Interviewer: This site on a bacterial acyl carrier protein sets a chemical problem: its greasy side chains lie among charged ones, mostly acidic, so a binder has to cover the former without stranding the latter. Our binder is a helical miniprotein of 69 residues.

The target sequence is: MDRNEIFEKVKKVFVEEFELDGNQIKKESHIFEELGLDSLDSVDLIVALEKEFNFKIDRAKDGPVITQIRTIEDILNYIESKKQSL

The starting binder is: SRRSEERLREYKELFRKNLEELKEEFPEEVEEVEEALEEEEEEDEEARRRVIDALAELIFLYKDVIFPN

Backbone model:
């Protein structure tokens, strides 16, 4: 799955889960400050991404990386790392 | 917003439904949520944010039980 396909799926998750306008979602978009998600939304986001990409977060290993995610680009990088380790 | 309020209400209900199990697994985190909820009764926006943050932390720890794949 290439990076552009990952981006389109991530955009789909944000649109469907948070009822955002897909046109406002760019790779450089800040998830909290620009797209308006709060801490509870981030839990919903994580659960939705796990389902969309069929993986489970390993809190011991992935926790630090996840706490540093700020942009859509950061999500893409994380998902690519999970798919490579499968 | 209306969506954020509805979602917060849903997570508060989820917290109540699972309270006994959450107390056994994550007693300190449950205490933080309970304290924040008591402060929120004063309808202070800072207290509301504290509830949101405390719930998010607790639910993230418990997500695999709440949202199984």
């Amino acid at each position: 799955m290439d990076r552009n396909e990952i981006f389109e799926k991530v955009k789909k998750v944000f649109v469907e889960e948070f009822e955002l306008d897909g046109n406002q979602i760019k790779k450089e978009s800040h998830i909290f400050e620009e797209l308006g998600l709060d801490s509870l939304d981030s839990v919903d986001l994580i659960v939705a991404l796990e389902k969309e990409f069929n993986f489970k977060i390993d809190r011991a290993k992935d926790g630090p990386v996840i706490t540093q995610i700020r942009t859509i680009e950061d999500i893409l990088n994380y998902i690519e790392s999970k798919k490579q380790s499968l | 917003s209306r969506r954020s309020e509805e979602r917060l209400r849903e997570y508060k209900e989820l917290f109540r439904k699972n309270l006994e199990e959450l107390k056994e697994e994550f007693p300190e985190e449950v205490e933080e949520v309970e304290e924040a909820l008591e402060e929120e009764e004063e309808e202070d926006e800072e207290a509301r944010r504290r509830v949101i943050d405390a719930l998010a932390e607790l639910i993230f720890l418990y997500k695999d039980v709440i949202f199984p794949n």

Designer: Every structure and binding outcome here comes from computation, not measurement. The binder meets the site mainly with its first and third helices. Each variant is compared with the baseline, the best design up to that point.

Interviewer: Take lysine in place of Ser4, in the first helix, where serine only grazes target Asp38. Is the interaction likely to be reinforced?

Designer: Yes, it is predicted to be reinforced, and this becomes the baseline. Lys4 forms a salt bridge with target Asp41 and a hydrogen bond to the backbone of target Gly36. A long, positive side chain probably suits this acidic edge. Binder Arg3 also trades a hydrogen bond to the target's Glu17 backbone for contact with its Glu19.

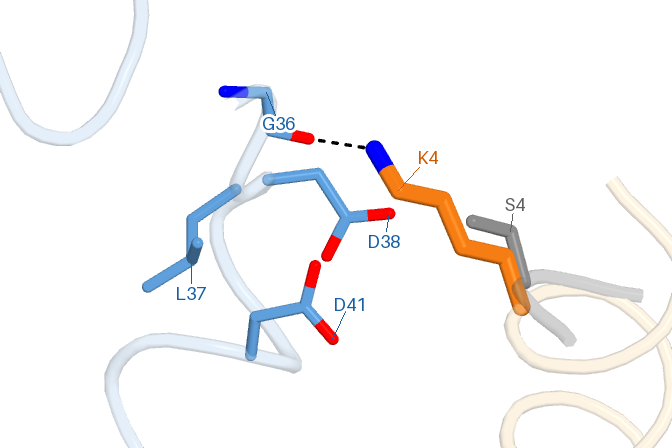
Lysine (orange) in place of Ser4 (gray), with target Gly36, Leu37, Asp38 and Asp41 in blue. These views use one predicted model apiece and draw its polar contacts as dashes; the description keeps to bonds found in a majority of the models.

Interviewer: In the third helix, Phe60 rests against target Ile46 and Arg59. Would leucine in place of Phe60 bind less well?

Designer: Yes, less well, by prediction. Leucine keeps the target's Ile46 but loses its Arg59, so it may cover too little of this surface.

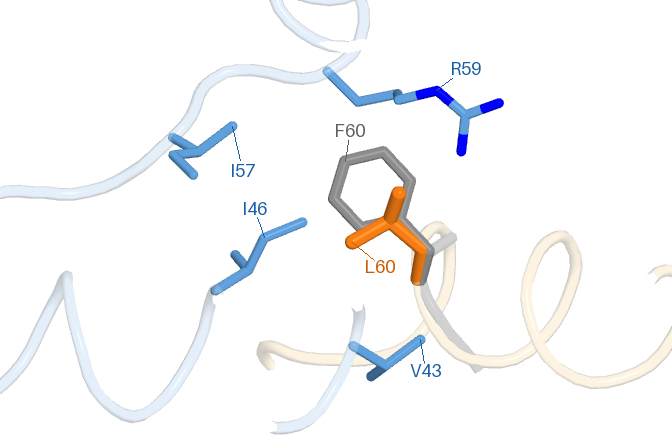
Leucine in place of Phe60, near target Val43, Ile46, Ile57 and Arg59.

Interviewer: Lys63, further along, lies against target Ile46 and pairs with Glu50, though it is close to the target's positive Lys56. Is glutamine in place of Lys63 affinity-enhancing or affinity-reducing?

Designer: It is expected to be reducing. The variant has no reliable binding pose, so I can't describe its contacts. Presumably the salt bridge is worth more than relief from the nearby like charge.

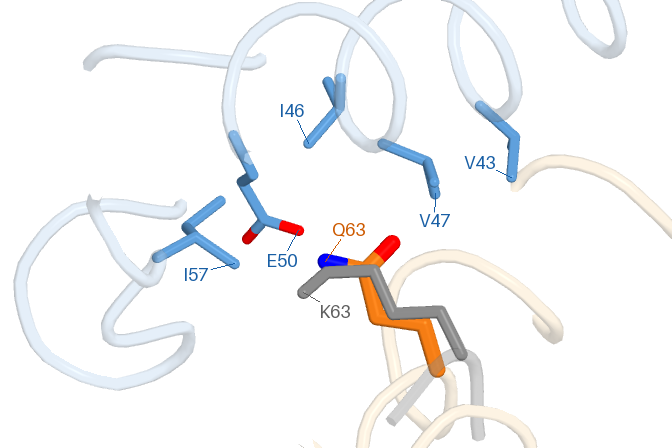
Glutamine in place of Lys63, near target Ile46, Val47 and Glu50.

Interviewer: Arg7, in the first helix, makes a salt bridge with target Asp44. Which way, if any, would leucine in place of Arg7 move binding?

Designer: Downward, in the model. Leucine touches target Leu40 and Asp41, and binder Lys4 and Phe67 pick up polar contacts, but the bridge is gone and binder Tyr11 no longer nestles against Asp44. That acid seems to need its positive partner.

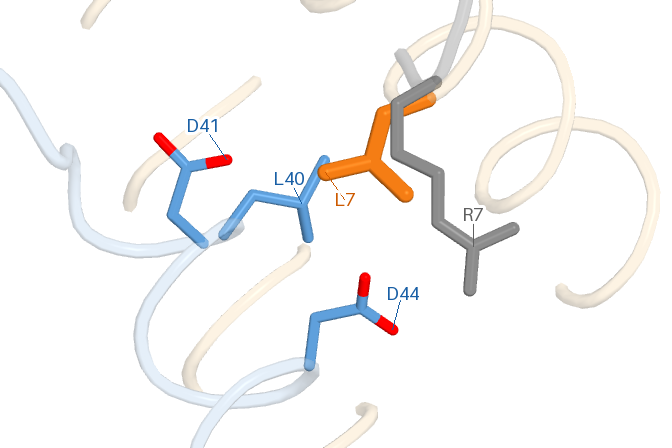
Leucine in place of Arg7, near target Leu40, Asp41 and Asp44.

Interviewer: Ala56, in the third helix, sits against target Ser39 and Leu40. What happens to binding with glycine in place of Ala56?

Designer: Predicted binding goes down. Glycine only skims target Ser39, Leu40 and Val43. Removing the methyl group probably leaves a gap, and glycine also tends to loosen helices.

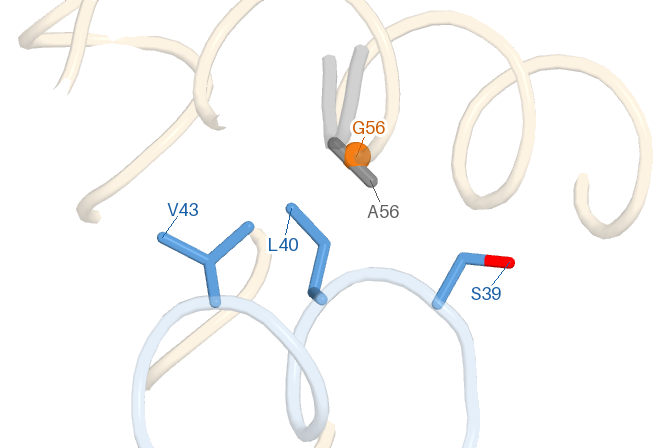
Glycine in place of Ala56, near target Ser39, Leu40 and Val43.

Interviewer: Is methionine in place of Phe60 likely to reinforce the interaction, given the ring's contacts with target Ile46 and Arg59?

Designer: No, the prediction leaves it about as it is, and the baseline keeps phenylalanine. Methionine loses the target's Arg59, as leucine does, but touches Val43 as well as Ile46. That extra nonpolar contact may make up the difference.

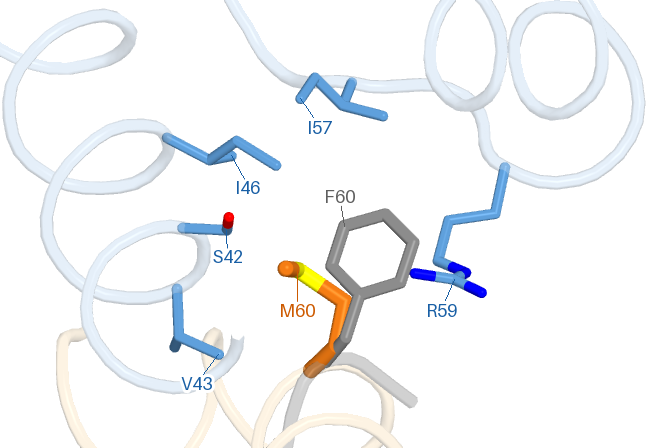
Methionine in place of Phe60, near target Val43, Ile46, Ile57 and Arg59.

Interviewer: Leu55, also in the third helix, just brushes target Leu40. Would methionine in place of Leu55 bind less well?

Designer: Yes, it is modelled to bind less well. Methionine makes fuller contact with target Leu40, so the contacts don't explain the loss. Leucine may be better at supporting the binder's own fold.

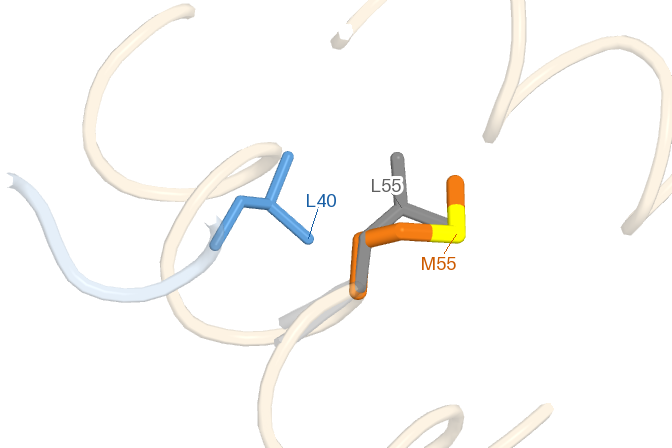
Methionine in place of Leu55, beside target Leu40.

Interviewer: Glu25, in the first helix, has no lasting contact with the target. Is leucine in place of Glu25 enhancing or reducing?

Designer: It is expected to be strongly enhancing, and it joins Lys4 in the baseline. Leucine doesn't engage the target either, although binder Phe67 gains a backbone hydrogen bond to target Lys56. The effect is probably indirect: leucine may steady the fold, and it removes a negative charge from a binder approaching an acidic protein.

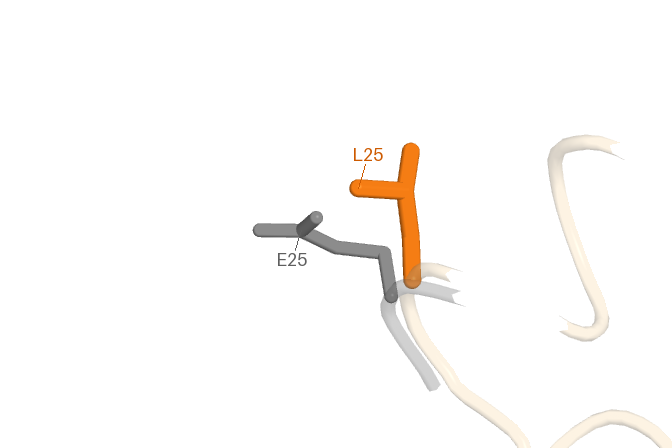
Leucine in place of Glu25, with no target residue close enough to draw.

Interviewer: Arg2, at the start of that helix, also makes no regular target contact. In what direction would asparagine in place of Arg2 move binding?

Designer: The prediction points downward. Asparagine stays clear of the target too, and the bond from binder Phe67 to target Lys56 disappears. Losing a positive charge could matter at a distance, but the local contacts offer no explanation.

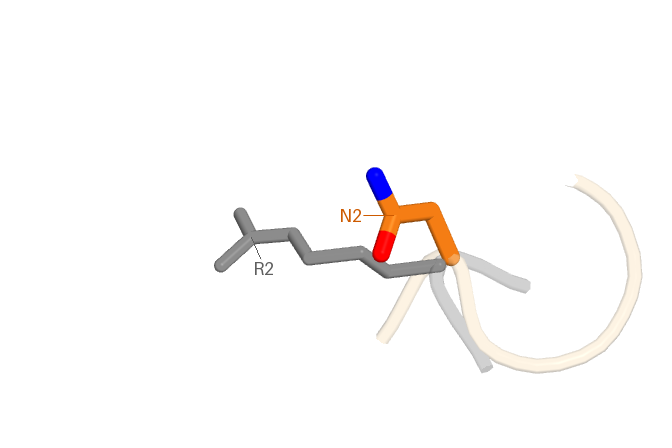
Asparagine in place of Arg2, with no target residue within drawing range.

Interviewer: What happens with threonine in place of Arg7, the partner of target Asp44?

Designer: Computed binding drops sharply. Threonine hardly reaches target Leu40 and Asp44, and binder Lys63 slips off target Ile46. Like leucine, it cannot make the salt bridge, and it probably offers less surface and less helix stability in return.

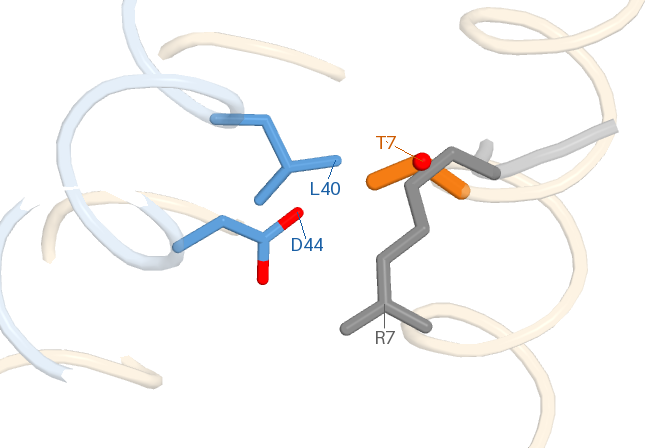
Threonine in place of Arg7, near target Leu40 and Asp44.

Interviewer: Leu61, in the third helix, is in light contact with target Arg59 in this baseline. Is isoleucine in place of Leu61 likely to reinforce the interaction?

Designer: No, it is predicted to undermine it badly. Isoleucine sits more firmly on the target's Arg59, but binder Lys63 loses target Val47 and binder Phe67 loses its bond to target Lys56. Branching next to the backbone may disturb this end of the helix.

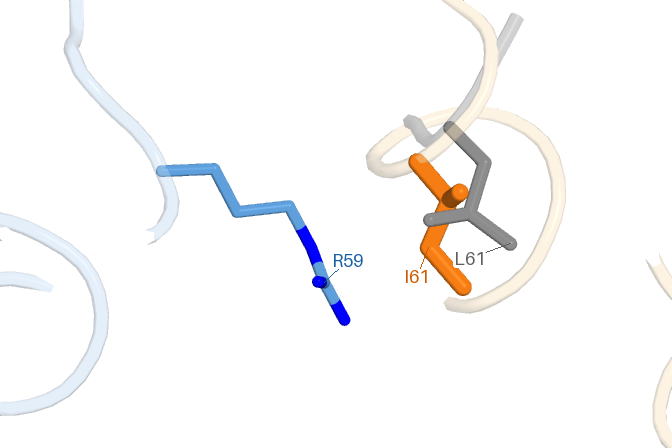
Isoleucine in place of Leu61, beside target Arg59.

Interviewer: Would tryptophan in place of Phe60 bind less well than the smaller ring does against target Ile46 and Arg59?

Designer: Yes, the model has it binding less well. Tryptophan keeps both contacts and adds target Ile57, while binder Glu57 gains a salt bridge to target Arg59. Those gains don't account for a decline; perhaps the larger ring fits awkwardly.

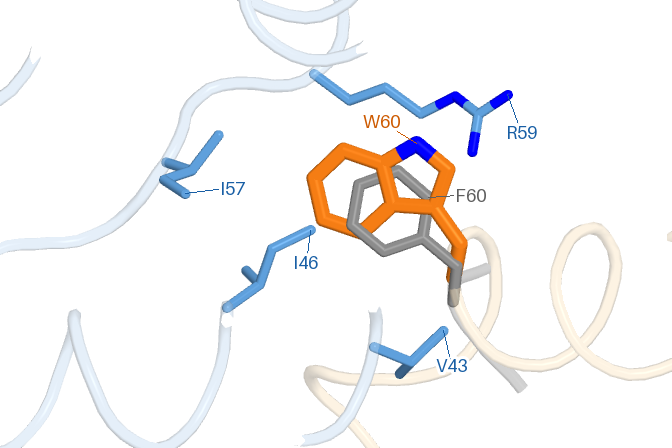
Tryptophan in place of Phe60, near target Val43, Ile46, Ile57 and Arg59.

Interviewer: Is arginine in place of Leu55, on the fringe of target Leu40, enhancing or reducing?

Designer: It is expected to be severely reducing, and no dependable pose emerges. Since methionine also falls short, the position may need leucine's shape, with a charge in these nonpolar surroundings adding a further cost.

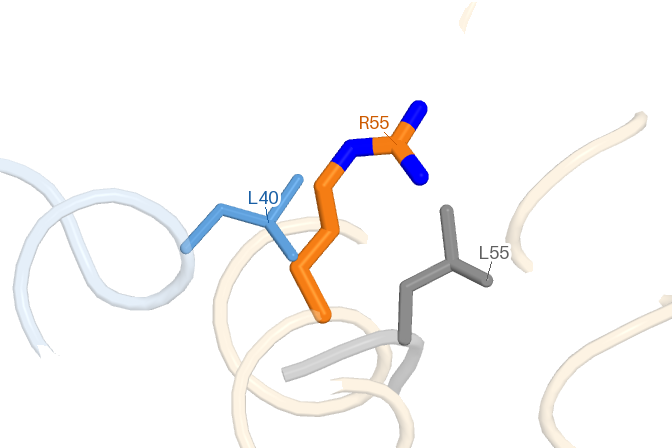
Arginine in place of Leu55, with the variant laid onto the earlier design's pose beside target Leu40.

Interviewer: Ile52, in the third helix, leans on target Asp38 and Leu40. Where would leucine in place of Ile52 move binding?

Designer: Downward, according to the prediction. Leucine keeps target Leu40 but lets go of Asp38, and a new salt bridge from binder Glu57 to target Arg59 doesn't compensate. The two residues are isomers, so shape is the likely issue.

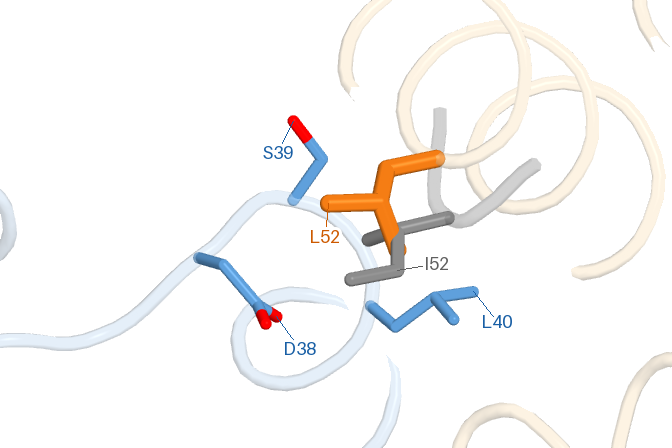
Leucine in place of Ile52, near target Asp38, Ser39 and Leu40.

Interviewer: The binder's Ile59, in the same helix, scarcely meets target Val43. What happens with methionine in place of Ile59?

Designer: Predicted binding goes up, and the baseline now carries Lys4, Leu25 and Met59. Methionine settles onto target Val43, and binder Phe60 gains target Ile57. The longer, flexible chain probably fills space that isoleucine leaves open. Binder Phe67 loses its bond to target Lys56, so that bond seems dispensable.

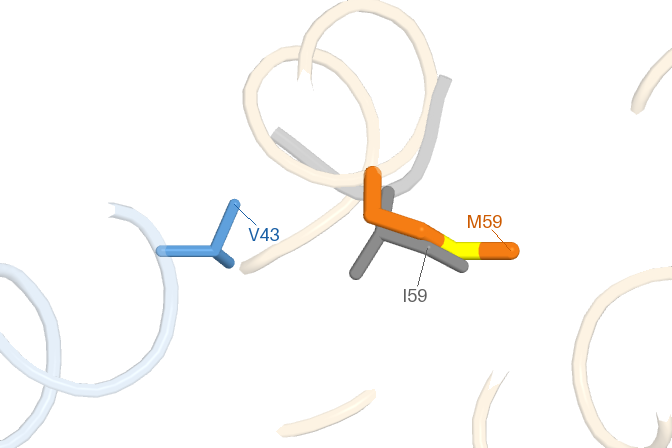
Methionine in place of Ile59, beside target Val43.

Interviewer: Is asparagine in place of Ala56, against target Ser39 and Leu40, likely to reinforce the interaction?

Designer: No, it is predicted to weaken it greatly, and the pose becomes uncertain. A larger, polar group probably cannot be accommodated where the helix runs so close to the target.

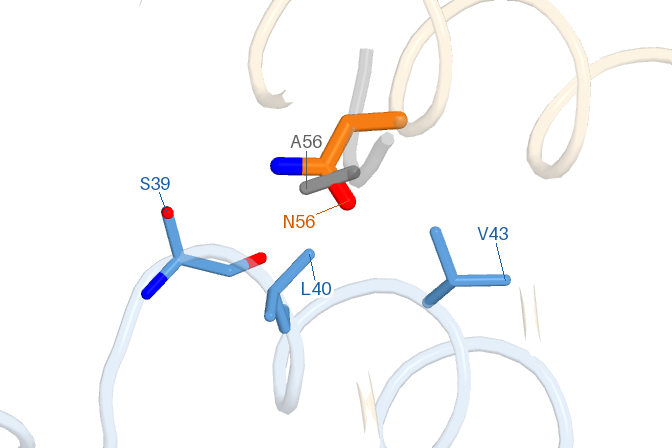
Asparagine in place of Ala56, near target Ser39, Leu40 and Val43.

Interviewer: Glu10, in the first helix, has no consistent target partner. Would arginine in place of Glu10 bind less well?

Designer: Yes, less well in the model. Arg10 forms a salt bridge with target Asp44, and binder Lys4 bridges to target Asp38 and Asp41. Binder Arg3 swaps contact with target Glu19 for a hydrogen bond to the target's Phe18 backbone. These contacts don't explain the decline, though Arg10 might compete with Arg7 for the same acid.

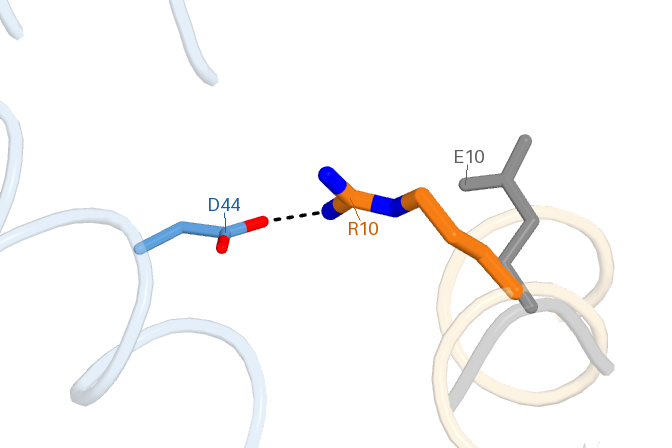
Arginine in place of Glu10, beside target Asp44.

Interviewer: Is glutamine in place of Ala56 enhancing or reducing, at that contact with target Ser39 and Leu40?

Designer: It is expected to be strongly reducing. Glutamine touches both and adds target Val43, and binder Glu57 and Lys63 gain polar contacts, but binder Ile52 comes off target Asp38. The bulk may shift the helix. Taken with glycine and asparagine, this suggests a space sized for a methyl group.

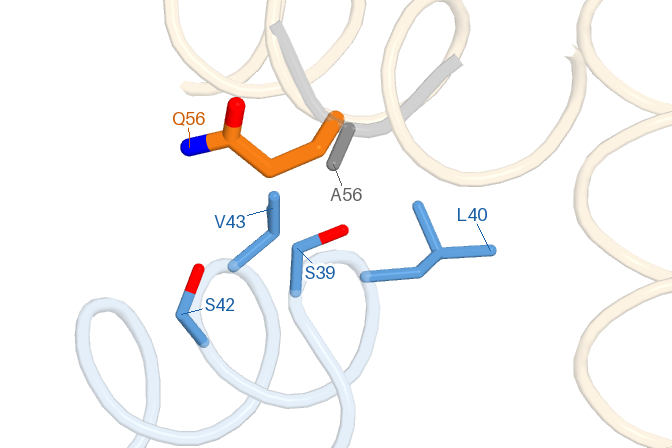
Glutamine in place of Ala56, near target Ser39, Leu40, Ser42 and Val43.

Interviewer: Asp64, late in the third helix, pairs with target Lys56 but sits near the like-charged target Glu50. Which way would serine in place of Asp64 move binding?

Designer: Steeply downward, by prediction. Serine loses the bridge and only grazes target Arg59. Binder Phe60 leaves target Ile57 and binder Phe67 leaves target Val47, while binder Arg7 picks up target Asp38, Leu40 and Asp41. The bridge probably holds this end of the binder in position.

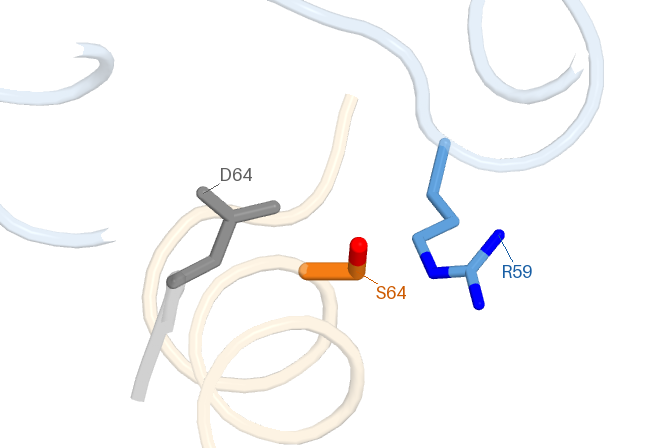
Serine in place of Asp64, with the old binder laid onto the new pose near target Arg59.

Interviewer: Which design comes out best overall?

Designer: The one with lysine in place of Ser4, leucine in place of Glu25 and methionine in place of Ile59. It is predicted to bind far better than the start, with a confidently modelled interface. In that model Lys4 retains its hydrogen bond to target Gly36, though not its salt bridge with Asp41.

Its sequence is: SRRKEERLREYKELFRKNLEELKELFPEEVEEVEEALEEEEEEDEEARRRVIDALAELMFLYKDVIFPN

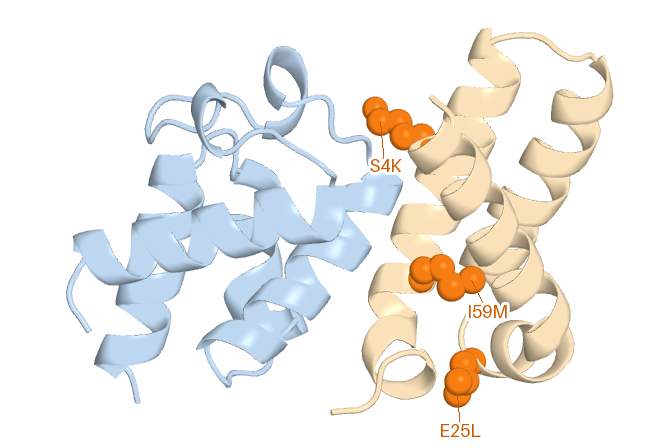
The final complex, with the target in pale blue, the binder in pale orange and the side chains that differ from the start as orange spheres.

Interviewer: So what does this target want from a binder?

Designer: The predictions favor a closely fitted nonpolar center over target Leu40, Val43 and Ile46. On the binder, that means branched Ile52, small Ala56, long and flexible Met59, and phenylalanine or methionine at position 60, with leucine retained at 55 and 61. Binder Leu8, Tyr11, Asp53 and Phe67 also contact the target, but no variant tests them.

Around that center, they favor matched charges: binder Arg7 with target Asp44, binder Lys63 with target Glu50, binder Asp64 with target Lys56, and binder Lys4 at the acidic edge, beside the untested Arg3. Away from the interface, they prefer Leu25 and Arg2.

They argue against removing the salt bridges at 7, 63 and 64, changing the size of Ala56, or putting a charge at 55. Nor do they reward added contact for its own sake: Met55, Trp60 and Arg10 each touch more of the target, yet each is predicted to bind less well.